Side-chain edits in a nanobody directed at a Se/S carrier protein-like domain

The target was a putative Se/S carrier protein-like domain-containing protein from a Coriobacteriales bacterium.

Target sequence: MTNFYVLFESHTYGMALYRYCRDRNICVRISPTPRAASVCCGMSLLVSPEDIEAVRKCIEESGIAVLKVVELPQQINPKRDIYC

Starting nanobody, numbered sequentially along the chain: QVQLQESGGGLVAAGGSLRLSCAASGNVSYLFWAGWYRQAPGKERELVASISSSGRTEYADSVKGRFTISRDNAKNTVYLAMASLKPEDTAVYYCAALVYLIVDGDPILDDDELYWGQGTQVTVSS

Folding the sequences together gives this model.
């Protein structure tokens, strides 16, 4: 199983996209950036495979700066398994 | 239960200074991210300053050089030092945070919730 991580140069951009998507009832979660994608203390958005197309549309519509989107194996965390 | 409590707002003359505080309470291990937002009447809420768990800060252009965000990890408290205040800074200021909770002795990021304070009014008179 995999999930997607939207990566940012700035946690301000991350918070902006987070709120943009949540205002549109798109399930995104804030996550520390996985070490496989960047330094572990960065901020990223965690997106399920079912939602990634909607999130890509949000990125395009909003114009919010995104560094890249990466696909990684699912990271196990009991609190992160709570659905929107 | 996590609660954020702001304090330190009030009325100040232009050119003056204020320091806002935001204390996190409840089952909180530490703050992953915290930010100060403000909302003036008739305007959208905007992020003005933020600080990461590693201490990296970011500021809106409108406040750079005048506002300083800081944190005290021992107290789970975030501060906003505001200097050279202008009438345009008049707004309700809200603290927001992403927190690590303590769950069975382990810090777990609460990634489904951005916690908000109730806001503190800052009024800058000319």
């Amino acid at each position: 199983m995999t999930n997607f991580y939207v990566l940012f140069e700035s946690h301000t951009y991350g918070m902006a996209l987070y709120r943009y998507c949540r205002d549109r009832n798109i399930c995104v979660r804030i996550s520390p950036t996985p070490r496989a994608a960047s330094v572990c203390c960065g901020m990223s958005l965690l997106v399920s495979p079912e939602d990634i197309e909607a999130v890509r549309k949000c990125i395009e519509e909003s114009g919010i700066a995104v560094l890249k989107v990466v696909e990684l194996p699912q990271q196990i965390n009991p609190k992160r398994d709570i659905y929107c | 239960q996590v609660q954020l409590q702001e304090s330190g707002g009030g009325l100040v003359a232009a050119g003056g200074s204020l320091r806002l505080s935001c204390a996190a309470s409840g089952n909180v291990s530490y703050l992953f991210w915290a930010g100060w937002y403000r909302q003036a009447p008739g305007k959208e809420r905007e992020l003005v300053a933020s600080i990461s768990s590693s201490g990296r800060t970011e500021y809106a252009d409108s406040v750079k050089g005048r506002f300083t965000i800081s944190r005290d990890n021992a107290k789970n408290t975030v501060y906003l030092a505001m200097a050279s205040l202008k009438p345009e800074d008049t707004a309700v200021y809200y603290c927001a945070a992403l927190v690590y909770l303590i769950v069975d002795g382990d810090p777990i990021l609460d990634d489904d919730e951005l916690y908000w304070g109730q806001g503190t009014q800052v009024t800058v008179s000319s």

All structures and binding effects reported here were predicted by computation, and none was measured.

1. The first variant was F32Y + E58D. Binder F32 in CDR1 rested against target P32 and M43, while binder E58 in CDR2 hydrogen-bonded to target S10, T12 and the H11 backbone. Predicted affinity was lower than for the starting design, which remained the incumbent. No reliable binding arrangement emerged. Aspartate may have been too short for those bonds, or the tyrosine hydroxyl unsuited to a nonpolar patch.

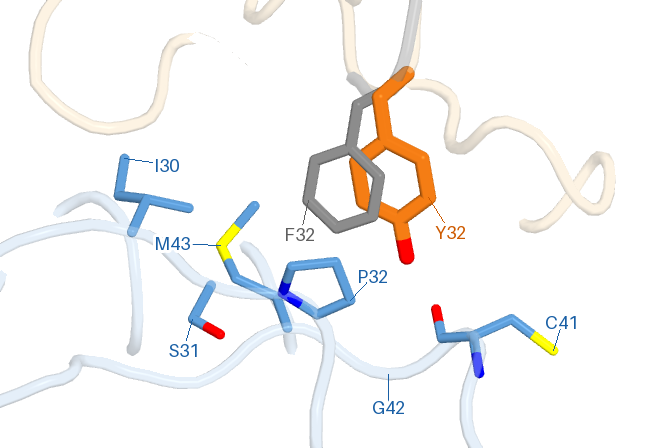
F32Y laid onto the earlier pose near target P32 and M43, with the old side chain gray, the new one orange and target residues blue. Here and below, any dashes link polar atoms that lie close in one sampled model; the text follows the consensus of the predictions, so the two can differ.

2. S52V + D110N altered a serine that grazed target H11 and a CDR3 aspartate that formed a salt bridge with target K79. The variant had lower predicted affinity, and its placement was uncertain. Removing the charge opposite the lysine was one possible cause.

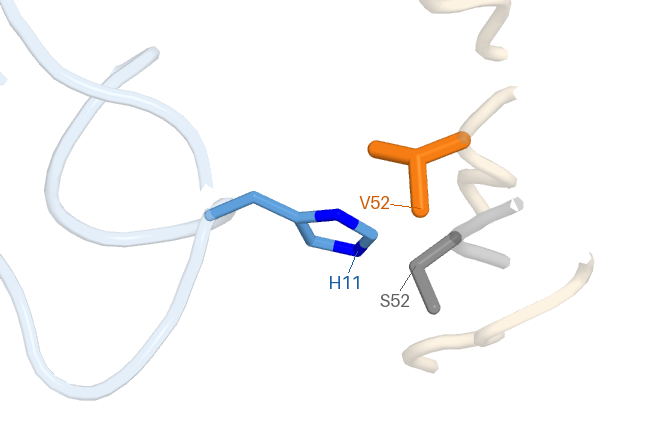
S52V beside target H11.

3. In S50T + L101F, the serine had lain at the edge of target H11 and T12, and the leucine had brushed target K79. Predicted affinity fell, with no dependable model of the complex. Such faint original contacts did not explain the loss.

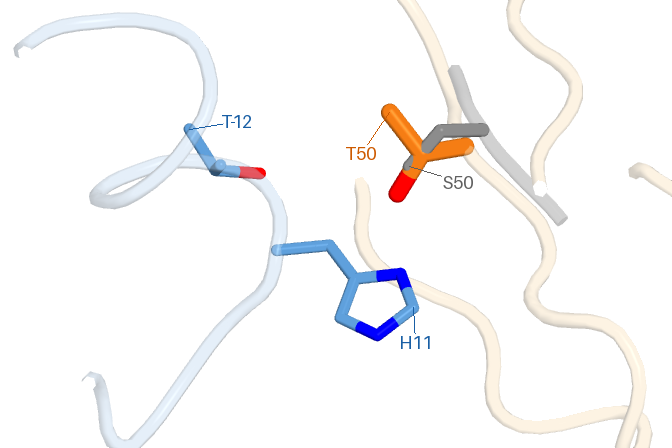
S50T beside target H11 and T12.

4. S50A + D112I replaced the same serine and an aspartate that paired with target R22 and lay against target I82. Again the predicted affinity was lower and the pose unresolved. Both edits removed polar groups, but their effects could not be separated.

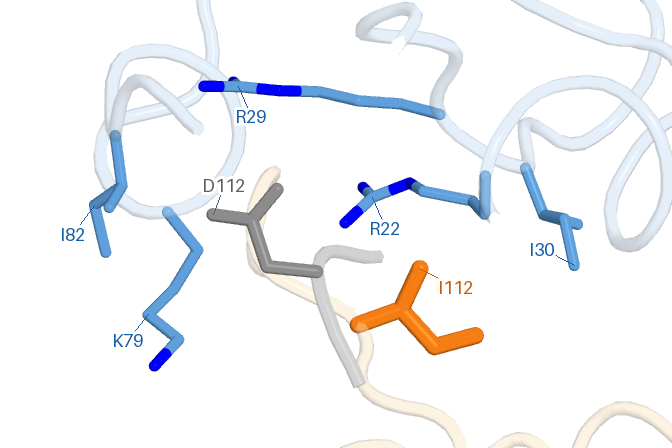
D112I laid onto the earlier pose near target R22, R29 and I82.

5. F32L + E58Y + L109T + L114R changed the residues covering target P32, M43 and M15, along with the glutamate bonded to target S10–T12. This combination lowered predicted affinity and could not be placed with confidence. It probably disturbed both nonpolar packing and hydrogen bonding.

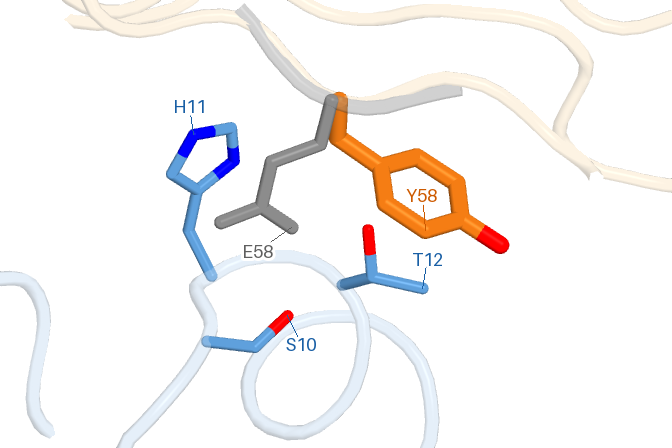
E58Y laid onto the earlier pose near target S10, H11 and T12.

6. L98V + D112V edited a CDR3 leucine touching target I30 and the aspartate paired with target R22. Predicted affinity was much higher, and the variant became the incumbent. Binder V98 contacted target M15 as well as I30, while binder V112 lay against target R22 and hydrogen-bonded through its backbone to target Y18. The compact valines may have seated CDR3 better against the target helix, outweighing the lost salt bridge, although neither was tested alone.

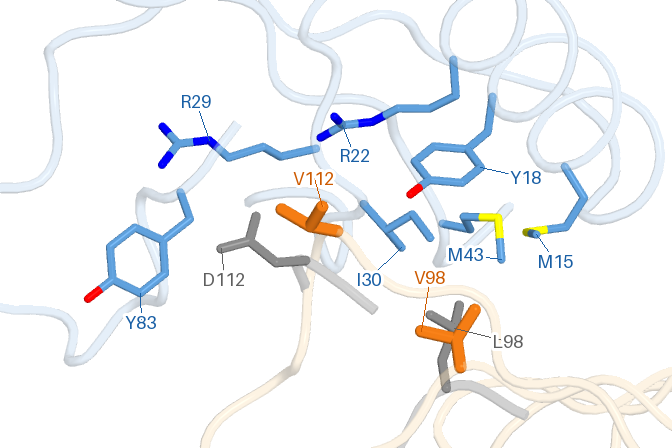
D112V and L98V among target M15, Y18, R22 and I30.

7. S50Q + D110E lengthened a serine that skimmed target T12 and an aspartate that now lacked any stable contact. A large drop in predicted affinity followed. Binder Q50 hydrogen-bonded to target T12, but binder E110 found no partner and binder E58 no longer packed against target H11. The glutamine may have crowded its neighbor at a cost greater than its new bond was worth.

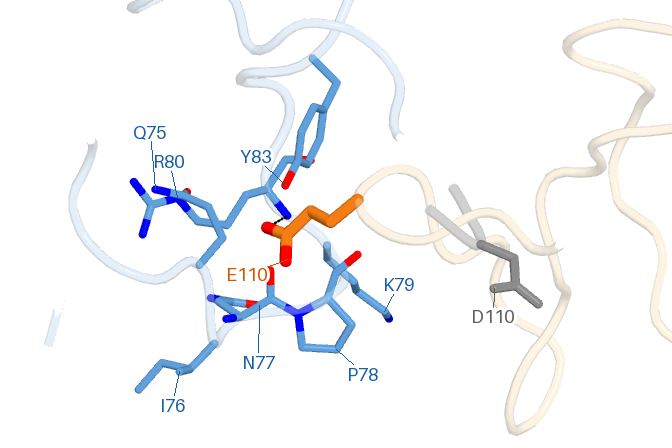
D110E near target K79 and R80, with the old binder laid onto the new pose.

8. V98L + D110G restored leucine where valine touched target M15 and I30, and removed the unpartnered aspartate side chain. Predicted affinity was far lower, and no trustworthy pose was found. Leucine may have fitted this site less well, or glycine may have loosened CDR3.

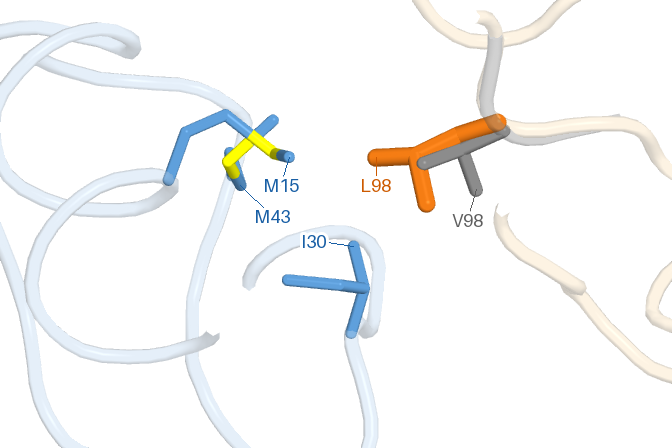
V98L beside target M15, I30 and M43.

9. I108V + V112R changed an isoleucine just within reach of target R80 and the valine adjoining target Y18 and R22. Predicted affinity was essentially unchanged, so the incumbent stayed. Binder V108 touched target K79, and binder D111 gained a salt bridge with target R80. Binder R112 kept the backbone bond to target Y18 and reached target Y83 and C84, but repulsion from target R22 and R29 plausibly offset these gains.

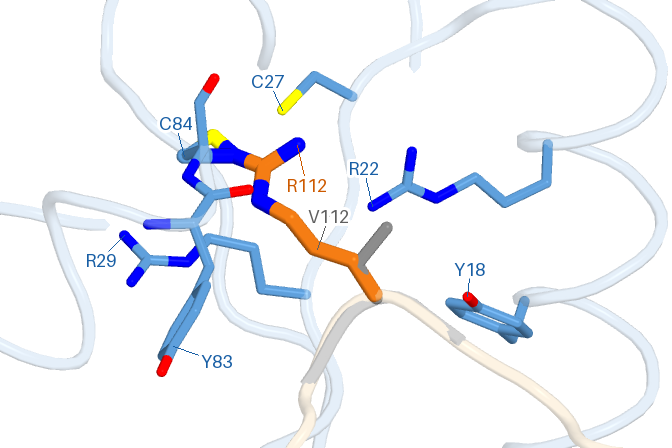
V112R among target Y18, R22, R29, Y83 and C84.

10. S52N + I108V paired the same isoleucine edit with replacement of the serine grazing target H11. With higher predicted affinity, this variant became the incumbent. Binder N52 packed against the histidine, whereas binder V108 held no consistent contact. Fuller contact with target H11 was the likelier explanation, though the asparagine was not isolated.

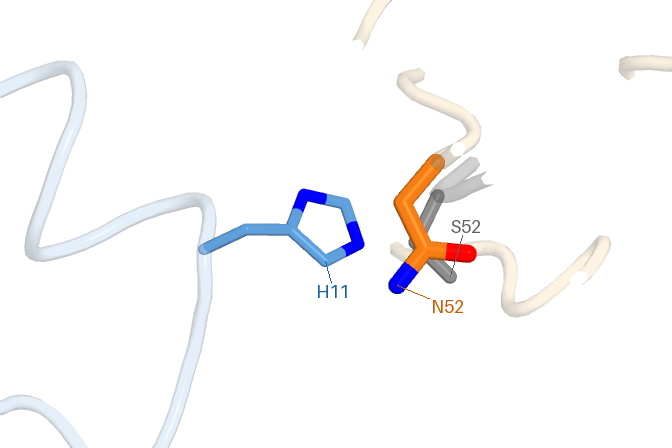
S52N beside target H11.

11. The next variant was Y30R + S50R + I51T + D106E. In the incumbent, binder Y30 had no stable contact, S50 hydrogen-bonded to target H11, I51 brushed that histidine, and D106 formed a salt bridge with target K79. Predicted affinity fell sharply, leaving the pose undetermined. A long arginine in place of the small serine may have obstructed the site.

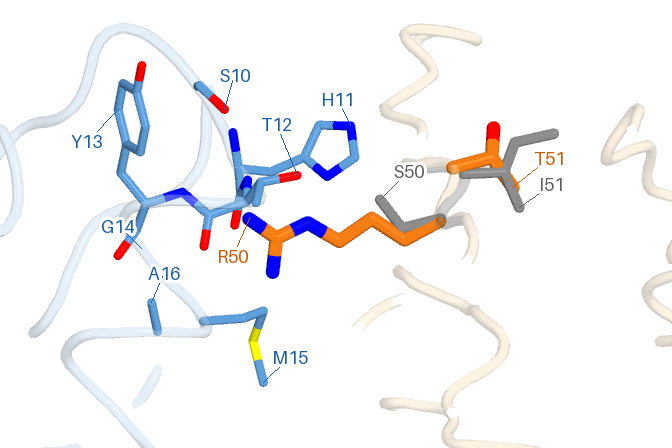
S50R and I51T laid onto the earlier pose near target H11 and T12.

12. Y30S + N52D + R56V + E113H replaced the unengaged tyrosine, the asparagine against target H11, an arginine bonded to the backbone of target E9, and a glutamate at the fringe of target Y18. Predicted affinity rose, and all these edits passed into the new incumbent. Binder D52 still packed against target H11, and the backbone of binder V56 now hydrogen-bonded to it, while binder S30 and H113 remained peripheral. A better fit of CDR2 around the histidine may have been responsible.

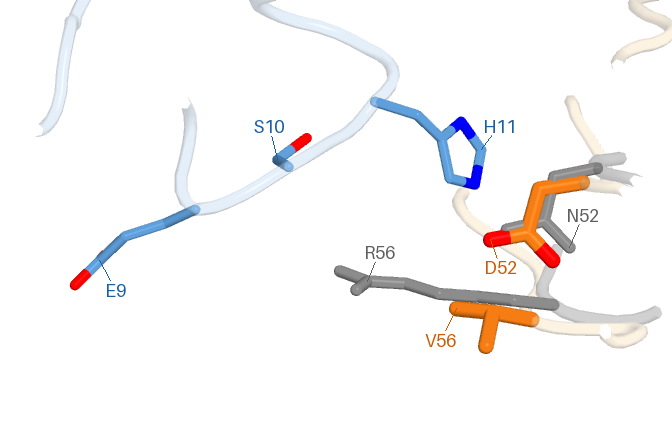
R56V and N52D near target E9, S10 and H11.

13. W33Y + E58Y altered a tryptophan that hydrogen-bonded to target H11 and covered H11, M15 and M43, together with the glutamate bonded to target S10–T12. The result was lower predicted affinity. Binder Y33 preserved the packing without the hydrogen bond, binder Y58 merely rested on target T12, and binder V56 lost its bond to target H11. Nonpolar contact apparently could not replace this polar network.

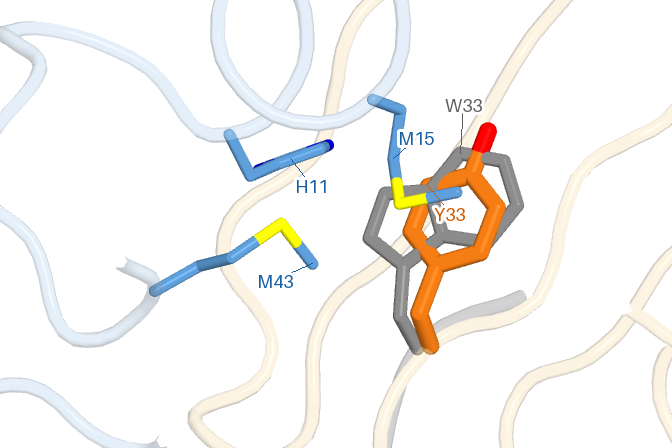
W33Y beside target H11, M15 and M43.

14. F32R + D106G removed the ring lying on target I30, P32 and M43 and the aspartate paired with target K79. Predicted affinity was much lower, with no credible binding arrangement. A charge on the nonpolar patch and the loss of the salt bridge could each have contributed.

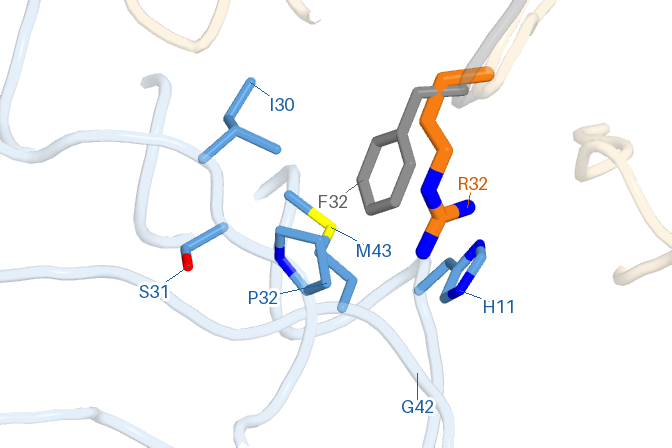
F32R near target I30, P32 and M43.

15. W33L + V56Q + Y100L + V112Y changed the tryptophan and valine bonded to target H11, a tyrosine grazing target P32, and the valine against target Y18, R22 and C84. The predicted loss of affinity was large. Binder L33 lost target M43, and neither it nor Q56 hydrogen-bonded to target H11. Binder Y112 lay instead on target I30 and P32, while binder L109 and D111 lost their respective contacts with those residues. The bulky tyrosine may have displaced its CDR3 neighbors.

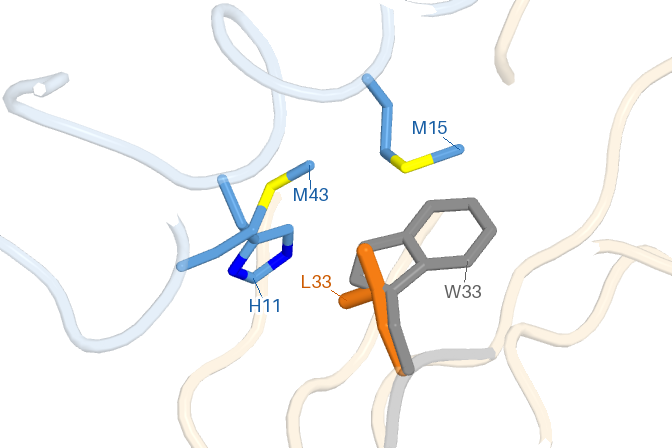
W33L beside target H11, M15 and M43.

16. D52G + D110G removed one side chain that packed against target H11 and another with no lasting contact. Predicted affinity declined. The binder shifted, gaining contacts around target P32 but losing those of binder F32 with target I30, binder L47 with target T12, and binder E58's bond to target S10. Binder G52 scarcely reached the histidine, and the glycines may have made their loops too flexible.

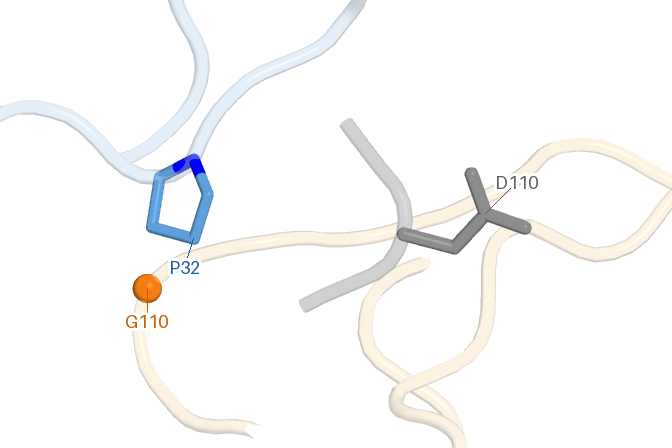
D110G near target P32, with the old binder laid onto the new pose.

17. D52S + D106E + P107R + V112R replaced the aspartates contacting target H11 and K79, a proline without stable contacts, and the valine beside target R22. The variant fell below the incumbent in predicted affinity. Binder S52 only skimmed the histidine, neither E106 nor R107 held a contact, and R112 again approached target R22 and R29. Since V112R had appeared in a neutral variant, the weakened H11 and K79 contacts were the likelier causes.

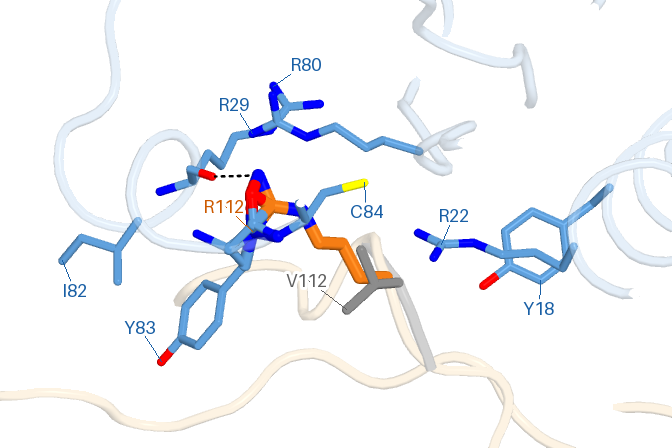
V112R among target Y18, R22, R29 and Y83.

18. V98I + D106E + V112D + H113E edited the valine on target M15 and I30, the partner of target K79, the valine bonded to target Y18, and the histidine bordering that tyrosine. Predicted affinity was lower. Binder I98 and E113 kept similar contacts, but E106 again failed to pair with the lysine. Binder D112 regained the salt bridge with target R22 while losing the backbone bond to target Y18, suggesting that charge matching was insufficient here.

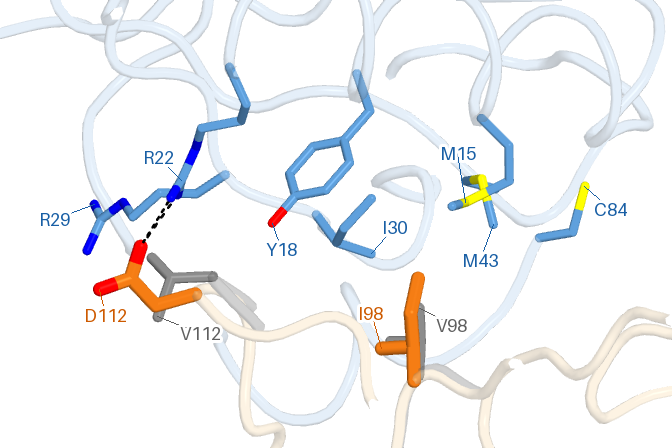
V112D and V98I among target M15, Y18, R22 and I30.

19. V108I + L114F enlarged a valine now touching target K79 and a leucine lying on target M15 and R19. Predicted affinity dropped substantially. Binder I108 made no stable contact, and F114 only brushed target G42 in a shifted pose. Binder Y37, L47 and S50 lost their contacts with target R19, T12 and H11, respectively. Because isoleucine at 108 had been tolerated earlier, a poor fit of the phenyl ring against the helix seemed more likely.

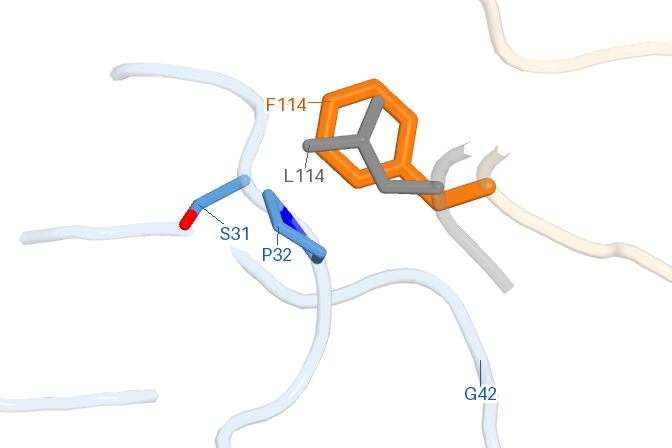
L114F near target S31, P32 and G42, with the old binder laid onto the new pose.

The best design was variant 12, which carried Y30S + S52D + R56V + L98V + I108V + D112V + E113H relative to the start. It had a confidently modelled interface and much higher predicted affinity than the starting nanobody.

Final sequence: QVQLQESGGGLVAAGGSLRLSCAASGNVSSLFWAGWYRQAPGKERELVASIDSSGVTEYADSVKGRFTISRDNAKNTVYLAMASLKPEDTAVYYCAAVVYLIVDGDPVLDDVHLYWGQGTQVTVSS

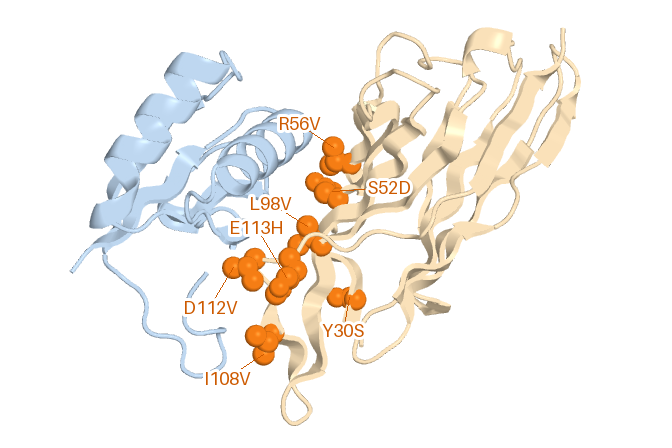
The final complex, with the target pale blue, the binder pale orange and side chains differing from the start shown as orange spheres.

Because edits were always combined, preferences at single positions remained inferences. Around target S10–T12, the predictions favored close hydrogen bonding from binder W33, S50, E58 and the V56 backbone, with aspartate or asparagine at 52 against target H11. The nonpolar surface of target M15, I30, P32 and M43 was best served by aromatic F32 and W33, compact V98, and leucines at 109 and 114, with binder Y37 and W116 resting on target R19. The basic target residues K79, R29 and R80 suited short acidic side chains at binder 106 and 111. Beside target Y18 and R22, however, the favored designs had valine at 112 and a backbone hydrogen bond in place of a salt bridge. The predictions argued against replacing binder S50, F32, W33 or E58, lengthening D106, introducing glycines into the loops, and placing aromatic rings at 112 or 114.